User: What is the target, and where does the binder sit?

Advisor: It is a bacterial carrier domain-containing protein. An antibody Fv sits on a site of acidic loops and adjoining helices with exposed hydrophobic side chains. Every structure and effect here comes from a computed model of the interface, not from measurement.

User: The target sequence is: MNNIETKCVQLFSKIMGVPAKSIGDHSSPDTIEEWDSLLHVELIANLEKTFSIQISPEEGIELEDFKSIVSIVENKLH

The starting Fv, numbered sequentially along each chain, is: VH: QVQLVQSGAEVKKPGASVKVSCKASGYTLTDFYIHWVRQAPGQGLEWIGEFIPYRSAANYNEKFKSKATMTVDTSTNTAYMELSSLRSEDTAVYYCASIGRRRIYRDSGYWGQGTLVTVSS VL: DIQMTQSPSSLSASVGDRVTITCSASSSVRSLYWYQQKPGKAPKLLIYDTSNLASGVPSRFSGSGSGTDYTFTISSLQPEDIATYYCQQQRILFATFGQGTKVEIK

The predicted pose of the binder on its target:
């Protein structure tokens, strides 16, 4: 697990209030009941702050599994 | 028995406000997301937003963010939506719908009977 | 934002016919919902998560699809199936309905 993915797991776990070990590539609102619209907005804001990146509203709408969250952060950082 | 009962029809003048109520019985609102949907005469369904009672906050469709205000009164188990600055194009039937917070309740949703709001010009 | 386009907008079919309605999304969605609405009534959920029948829904209704292309089918149209049918996508941040498909008996 690379440094970006590790930070994403830690951030996701903190925001959603779920154990880090329960987070995988297929984690989604369908598998994580805590993942609601309000925590999604908080997650996006915290990703922007933690990684010093900008995620547009259109991009944030598309981020509905953990794999896509890691992918957008990786893409934004290069 | 789970039910959502909405307040009665309203006739309003342009520029007025209206507050539609949606009373739940047979369950506690904090276990559900409350969605609001409208349907103009002869038109399709349009999502207004959702209220998350557990978080005491709403997520609005951007189109309605300055028009609609959603609240919940947990003591009366009643959701509300207030529409401000009414215009004739706001004439519609407004529905509340209760969707379970937990995945096991997603196979059933409960809809209110609808509230007609007519804005006469 | 995601636009949902249903096809056809209306159809007329005979009792016993197989009826198919498609729903296309402007970008990929995770799953789709199908609703039935009769005149003067609230929508009724028929299909959740693309292919699962909601509680109490007859087995003649079905759904399938993935990505941007989804299909709703009534295997043998019944007189009580006269209604307008809506697809709906639900992202975590917002939901969008298709424009509806009116189904009539000829």
């Amino acid at each position: 697990m690379n440094n970006i993915e590790t930070k994403c797991v830690q951030l996701f776990s903190k925001i959603m209030g779920v154990p880090a070990k329960s987070i995988g590539d297929h984690s989604s609102p369908d598998t994580i009941e805590e993942w609601d619209s309000l925590l999604h907005v908080e997650l996006i804001a915290n990703l922007e702050k933690t990684f010093s990146i900008q995620i547009s509203p259109e991009e944030g709408i598309e981020l509905e599994d953990f794999k896509s969250i890691v992918s957008i952060v990786e893409n934004k950082l290069h | 028995q789970v039910q959502l009962v909405q307040s009665g029809a309203e006739v309003k003048k342009p520029g007025a406000s209206v507050k539609v109520s949606c009373k739940a019985s047979g369950y506690t609102l904090t276990d559900f997301y409350i969605h609001w949907v409208r349907q103009a005469p002869g038109q399709g369904l349009e999502w207004i937003g959702e209220f998350i009672p557990y978080r005491s906050a709403a997520n609005y469709n951007e189109k309605f963010k300055s028009k609609a205000t959603m609240t919940v009164d947990t003591s009366t188990n009643t959701a509300y939506m207030e529409l401000s600055s009414l215009r004739s194009e706001d004439t519609a039937v407004y529905y509340c719908a209760s969707i379970g917070r937990r995945r096991i309740y997603r196979d059933s949703g409960y809809w209110g009977q609808g509230t007609l709001v007519t804005v006469s010009s | 934002d995601i636009q949902m386009t249903q096809s056809p907008s209306s159809l007329s079919a005979s009792v016993g016919d197989r009826v198919t309605i498609t729903c296309s999304a402007s970008s990929s969605v995770r799953s789709l919902y199908w609703y039935q609405q009769k005149p003067g009534k609230a929508p009724k959920l028929l299909i959740y998560d693309t292919s699962n029948l909601a509680s109490g829904v007859p087995s003649r209704f079905s759904g399938s699809g993935s990505g941007t292309d989804y299909t709703f089918t009534i295997s043998s149209l019944q007189p009580e199936d006269i209604a307008t049918y809506y697809c709906q996508q639900q992202r975590i941040l917002f939901a969008t309905f298709g424009q509806g498909t009116k189904v009539e008996i000829k």

The first trial makes VH R55->K, VL S28->A and VL L93->T. R55 pairs with target D36 and lies against L38 and L39, S28 has no steady contact, and L93 touches target S37, H40 and I61. Is the predicted effect on affinity enhancing, neutral or detrimental?

Advisor: Detrimental, as modelled, with no reliable pose. Lysine keeps the charge but lacks arginine's broad, flat tip, and threonine is shorter and more polar than leucine, so either may fit less well.

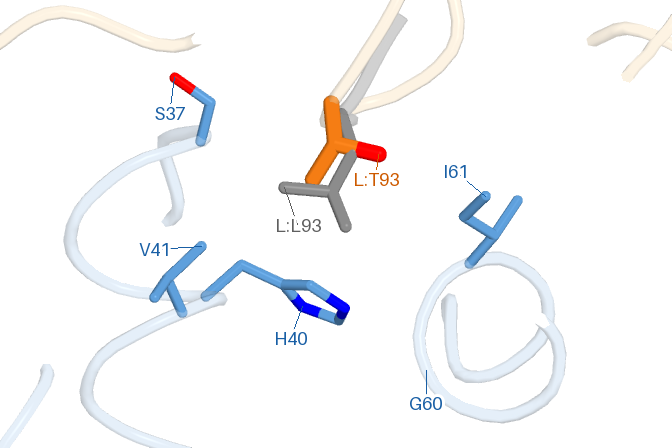
VL L93->T near target S37, H40 and I61, with the old side chain gray, the new one orange and the target blue. Here and below, any dashes link polar atoms that lie close in one sampled model; a bond that most other predictions lack is treated as absent in the text.

User: Next are VH R102->W, VL R30->V and VL I92->P. R102 pairs with target E33, R30 with D30 and E64, and I92 nestles among P29, W35, D36, H40 and E64, bonding to E64 through its backbone. How does the predicted interaction change?

Advisor: It is greatly diminished, and the placement becomes uncertain. Two charges facing acids disappear and proline cannot donate a backbone hydrogen bond, all plausible costs.

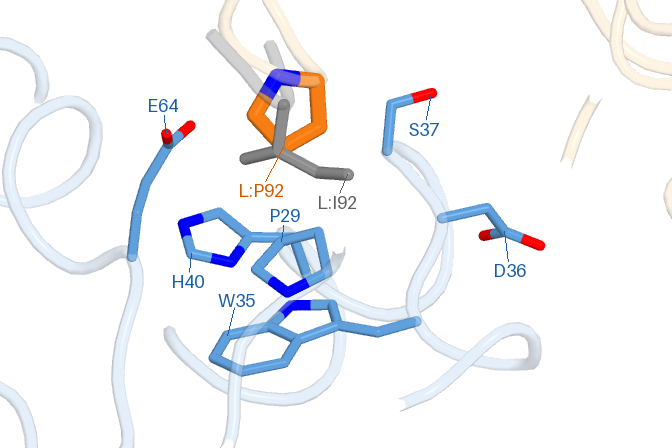
VL I92->P, overlaid on the parent pose near target P29, W35 and H40.

User: Do VH R55->H, VH R103->D and VL L93->F strengthen or weaken the complex? R55 and L93 sit as before, and R103 hydrogen-bonds with target D30 and E33.

Advisor: They are predicted to weaken it sharply, leaving no dependable pose. Aspartate probably repels the acidic loop, while histidine is mostly uncharged and phenylalanine may not fit leucine's space.

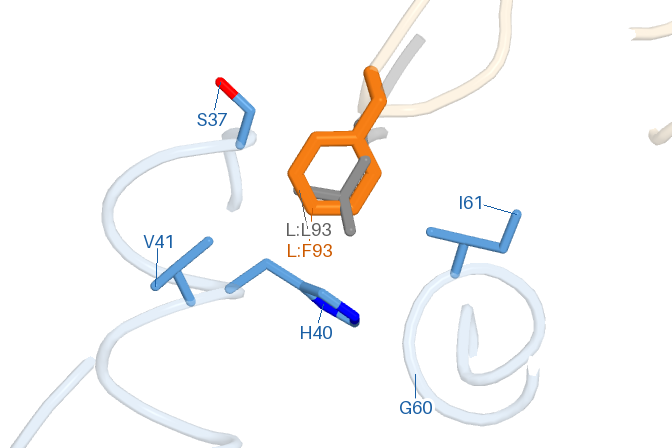
VL L93->F beside target S37, H40 and I61.

User: Label VH I52->F, VH R106->K and VL S27->G as gain, loss or neutral. I52 rests on target D36 and L38, R106 pairs with D30, and S27 grazes E62.

Advisor: A predicted loss, with the pose unresolved. The ring may crowd target L38, but the three edits cannot be separated.

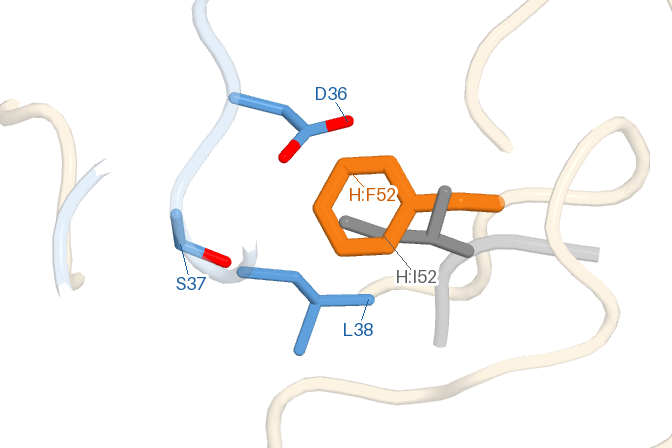
VH I52->F beside target D36, S37 and L38.

User: How would you classify VL S27->T with VL I92->S? S27 is at the edge by target E62, and I92 is in the hollow by W35.

Advisor: Strongly detrimental in the prediction, with no trustworthy pose. Serine probably leaves that hollow underfilled.

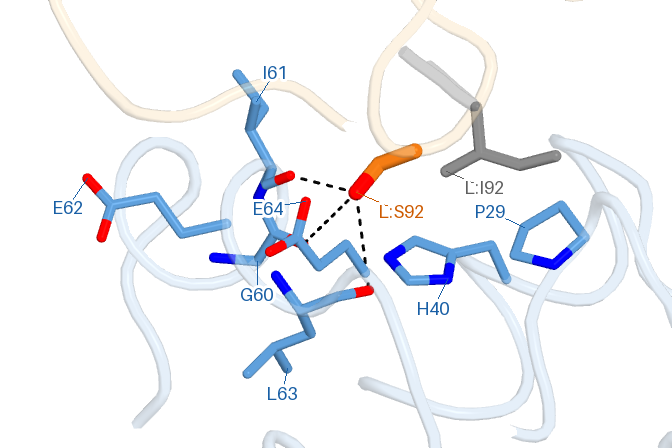
VL I92->S near target P29, H40 and E64.

User: What do VH S56->N, VH A57->G and VL S31->Y do to the interaction? A57 rests on target L38, and neither serine has a steady contact.

Advisor: The predicted interaction is enhanced, and this becomes the parent sequence. Y31 lies against target D30 and hydrogen-bonds to it, G57 only brushes L38, and N56 stays out of contact. VH R55 and VL R30 gain bonds to the target backbone at E34 and E64 respectively, while some packing on P29, D36 and I61 goes. Tyrosine's longer reach is a likely contributor, though it is not tested alone.

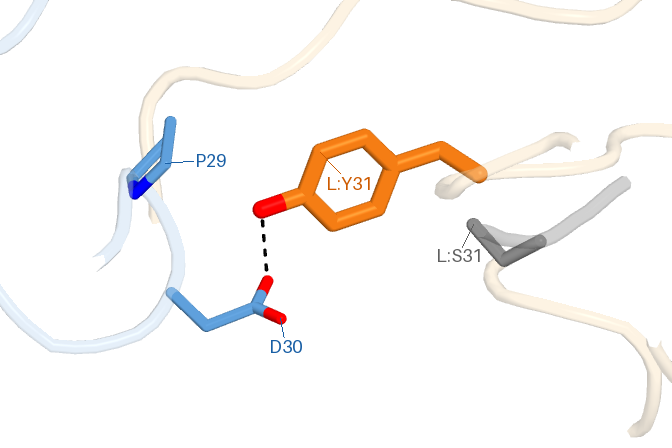
VL S31->Y by target P29 and D30, with the old binder overlaid on the new pose.

User: Do VH R101->Y, VL L93->S and VL F94->N strengthen or weaken it? R101 bonds to the backbone of target W35, L93 touches S37, H40 and I61, and F94 also touches I61.

Advisor: They weaken the modelled complex greatly, and no clear pose emerges. Two polar replacements probably cover target I61 poorly, and a positive charge goes too.

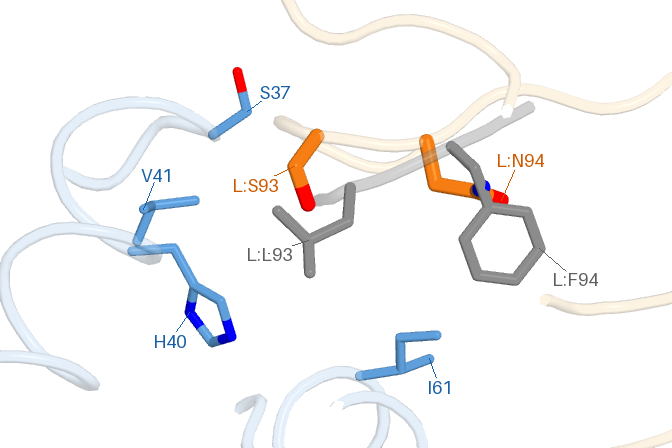
VL L93->S and F94->N, overlaid on the parent pose near target H40 and I61.

User: Gain, loss or neutral for VH T28->S with VL Q90->R? Neither old residue steadily touches the target.

Advisor: Neutral, by prediction, so the parent sequence stays. Neither new residue makes contact, and VL R30 loses its bond to the backbone of target E64. Extra positive charge alone seems insufficient here.

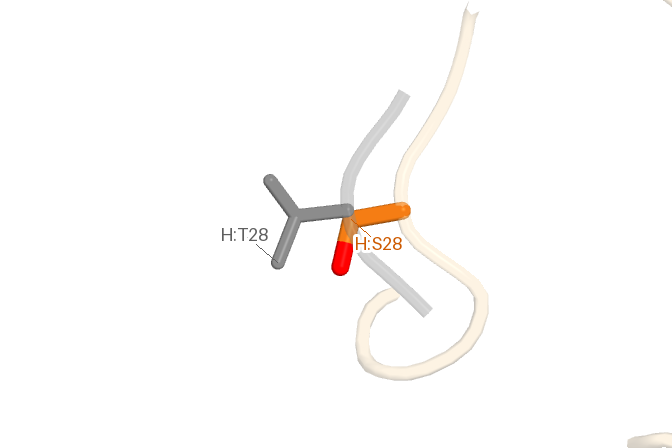
VH T28->S, with no target residue close enough to draw.

User: Classify VH I104->K with VL F94->L. I104 has no steady contact, and F94 lies on target I61.

Advisor: Enhancing, as predicted, and both edits enter the parent sequence. L94 still covers target I61, while K104 has no steady partner. VH Y54 gains a hydrogen bond to D36, and VL R91 trades its bond to the I61 backbone for packing on that residue. Leucine may let the loop settle better, or lysine may attract the acidic surface from a distance.

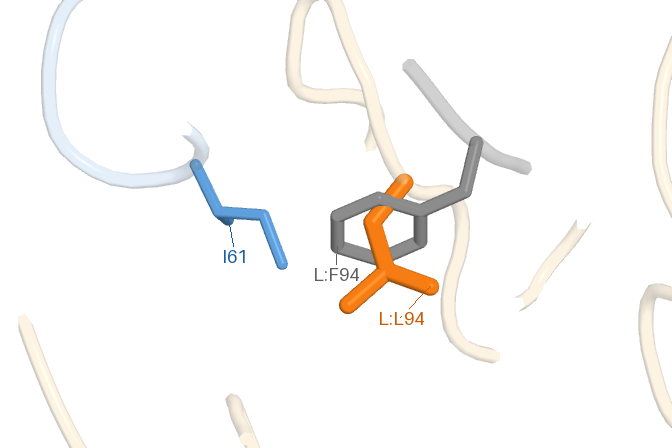
VL F94->L beside target I61.

User: How do VH N59->L and VL I92->K alter the interaction? N59 touches target S37, and I92 now contacts P29, W35, S37, H40 and E64.

Advisor: The computed interaction is much diminished, with no settled pose. Despite the acids nearby, this partly hydrophobic hollow probably suits a charge poorly. Leucine may also be a poor neighbor for target S37.

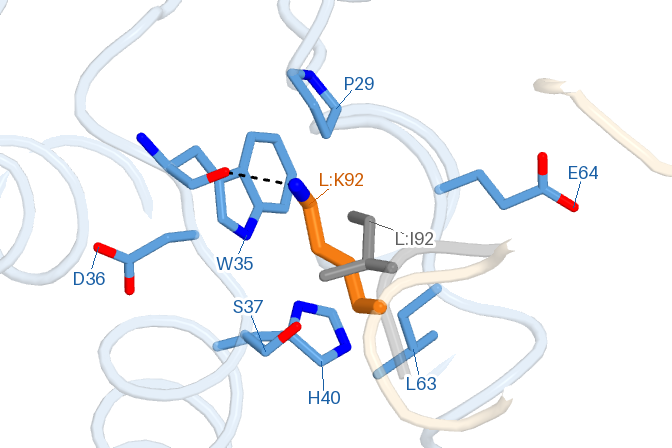
VL I92->K among target P29, W35, H40 and E64.

User: Stronger or weaker with VH G57->S, VH R103->W and VL L93->A? G57 brushes target L38. R103 bonds to the backbone of D30 and T31 and lies against T31 and E33. L93 touches S37, H40, G60 and I61.

Advisor: Far weaker in the model, which cannot place the Fv reliably. Tryptophan likely cannot reproduce arginine's hydrogen bonds, and alanine offers little packing surface.

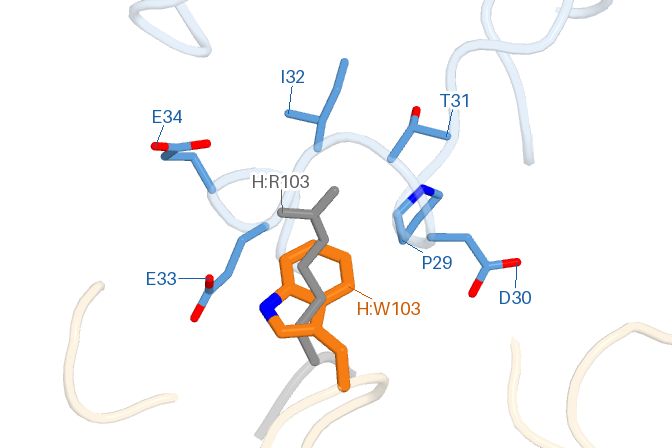
VH R103->W, overlaid on the parent pose near target D30, T31 and E33.

User: Label VH A58->N, R101->E and R103->K. A58 grazes target L38, R101 now pairs with E33, and R103 holds the backbone of D30 and T31.

Advisor: A predicted loss. N58 still grazes L38, E101 has no steady contact, and K103 shifts its bonds to the backbone of E33 and W35. Reversing the charge that faces E33 is a likely cost, and the lysine shift may add to it.

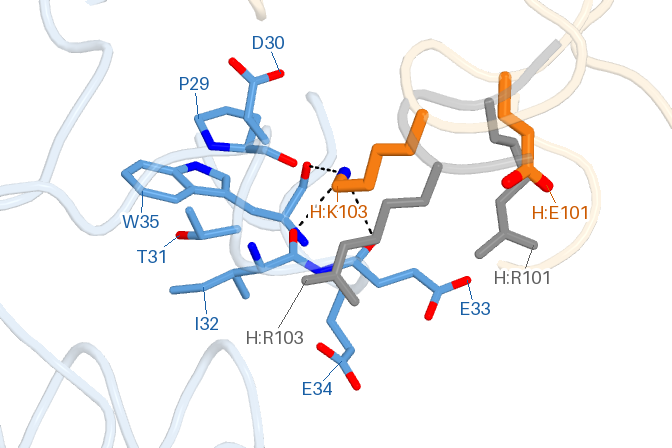
VH R103->K and R101->E along the target loop from P29 to W35.

User: Classify VH R55->F, VH R101->P and VL I92->E. R55 engages target E34, D36, L38 and L39, R101 pairs with E33, and I92 fills the hollow by W35.

Advisor: Heavily detrimental as computed, with no credible pose. Two salt bridges become impossible and an acid arrives near target E64, probably spoiling the charge match.

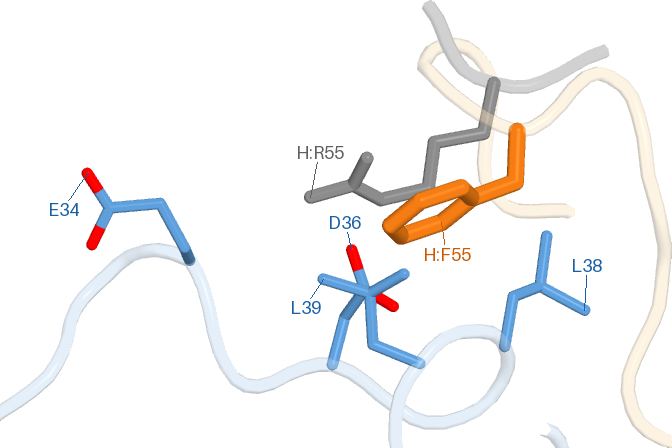
VH R55->F, overlaid on the parent pose near target D36, L38 and L39.

User: What do VH R103->K and VL R91->S do? R103 bonds to the target backbone at D30 and T31, while R91 pairs with E62 and lies against I61 and E64.

Advisor: The predicted interaction is diminished. K103 only skims D30 and E33, and S91 only skims I61 and E64. VL I2 picks up I61, and VL I92 swaps S37 for D36. Serine seems too short to reach E62, and lysine again misses arginine's backbone bonds.

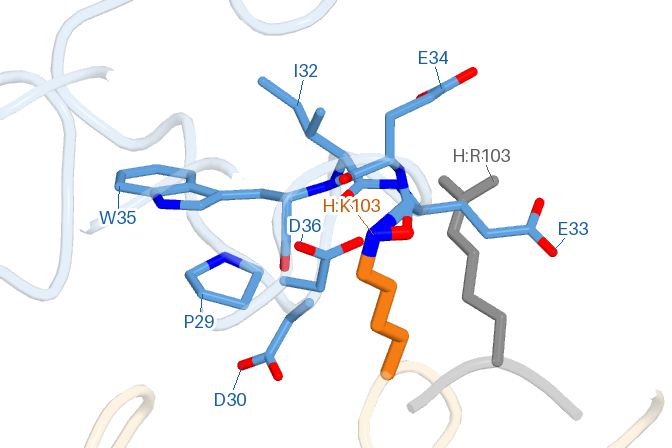
VH R103->K near target D30, E33 and W35.

User: Do VH A58->Y, VH R106->K and VL I92->F strengthen or weaken the complex? A58 grazes target L38, R106 now lacks a steady contact, and I92 occupies the hollow.

Advisor: A large weakening is predicted, and the pose is uncertain. Phenylalanine is hydrophobic, so the hollow may demand isoleucine's shape too, although the bulk of Y58 could also interfere.

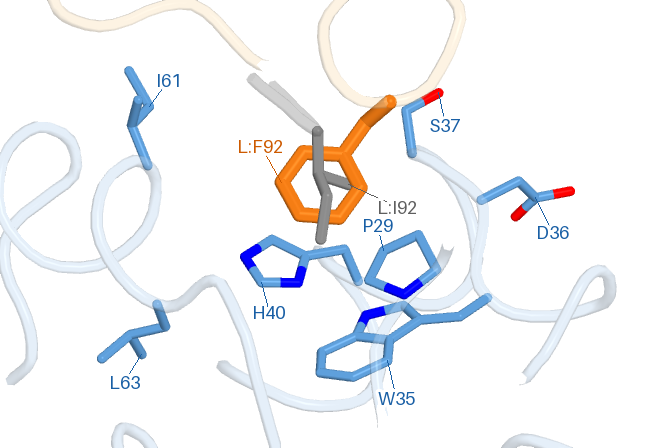
VL I92->F among target P29, W35 and H40.

User: Gain, loss or neutral for VH R102->I, VL R30->H and VL Y31->L? Both arginines now pair with target D30, and Y31 hydrogen-bonds to it.

Advisor: A large predicted loss. H30 touches and hydrogen-bonds to target D30, but L31 hardly reaches it and I102 has no steady contact. One hydrogen bond apparently cannot replace two salt bridges and the tyrosine's bond.

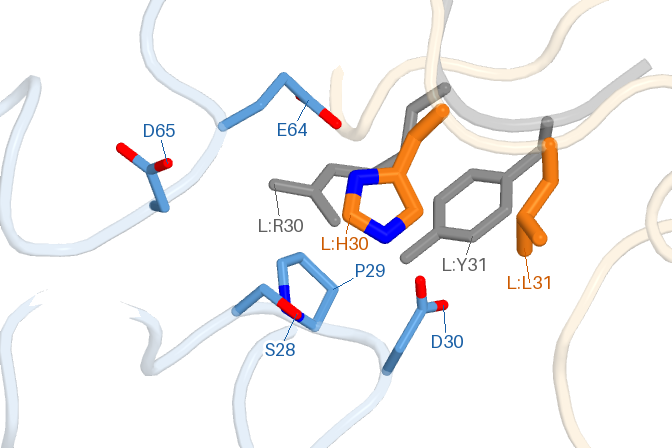
VL R30->H and Y31->L near target P29, D30 and E64.

User: Classify VH A58->P with VH R101->L. A58 skirts target L38, and R101 pairs with E33.

Advisor: Strongly detrimental in the model, with no firm placement. Leucine cannot pair with E33, and proline may distort the backbone beside CDR-H2.

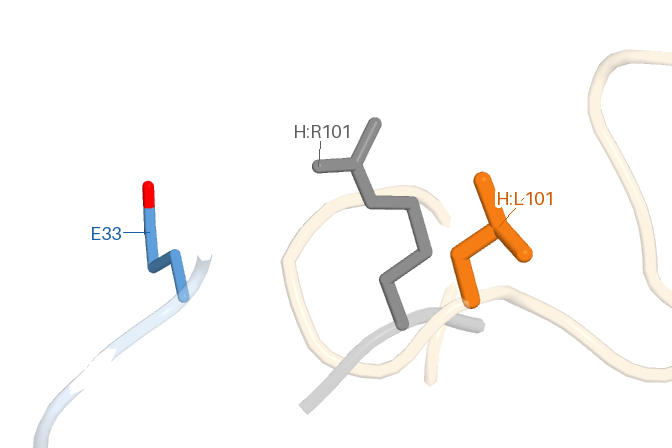
VH R101->L beside target E33.

User: How do VH Y33->S and VL R91->Q alter the interaction? Y33 lightly touches target D36, and R91 engages I61, E62 and E64.

Advisor: The predicted interaction is greatly diminished. S33 grazes L38, Q91 keeps only I61, and VL R30 gains contact with E64. Losing the E62 salt bridge probably hurts, but the contacts do not explain why this drop exceeds the one with serine at VL 91. Removing the Y33 ring may matter.

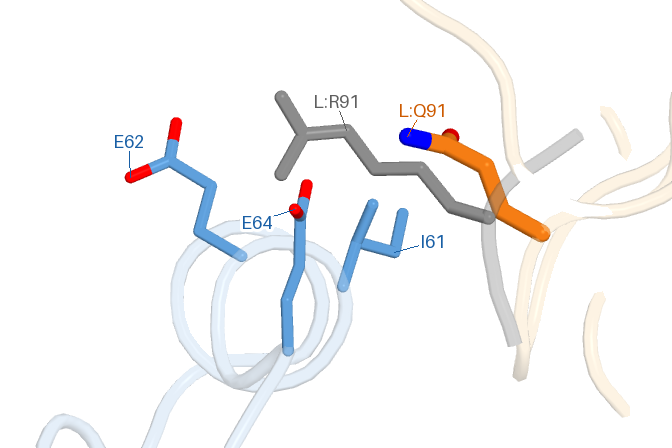
VL R91->Q near target I61, E62 and E64.

User: Which design is best overall, and what does this target want?

Advisor: The best carries VH S56->N, A57->G and I104->K with VL S31->Y and F94->L. It is predicted to bind far better than the start, with a confidently modelled interface.

Its sequence is: VH: QVQLVQSGAEVKKPGASVKVSCKASGYTLTDFYIHWVRQAPGQGLEWIGEFIPYRNGANYNEKFKSKATMTVDTSTNTAYMELSSLRSEDTAVYYCASIGRRRKYRDSGYWGQGTLVTVSS VL: DIQMTQSPSSLSASVGDRVTITCSASSSVRYLYWYQQKPGKAPKLLIYDTSNLASGVPSRFSGSGSGTDYTFTISSLQPEDIATYYCQQQRILLATFGQGTKVEIK

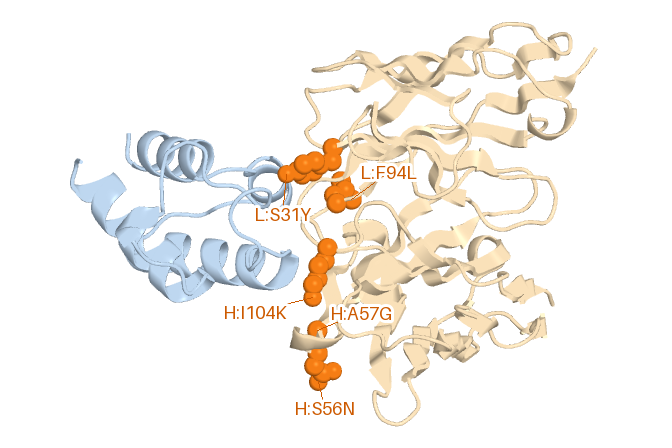
The whole final complex, with the target pale blue, the binder pale orange and the changed side chains as orange spheres.

Edits always come in groups, so each position's role is an inference. The predictions favor arginines facing the target's acids: VH R55 at D36, VH R101 at E33, VH R102 and VL R30 at D30, and VL R91 at E62, with VH R103 bonding to the loop backbone. Hydrogen-bond partners complete this polar side: VL Y31 for D30, VH Y54 for D36 and VH E50 for S37.

They also favor medium-sized aliphatic side chains: VL I92 in the hollow by target P29, W35 and H40, VL L93 and L94 on I61, and VH I52 on L38. They disfavor removing or reversing the contacting positive charges, exchanging those arginines for lysine, and putting small, polar or aromatic residues at VL 92 and 93, or a charge or proline at VL 92.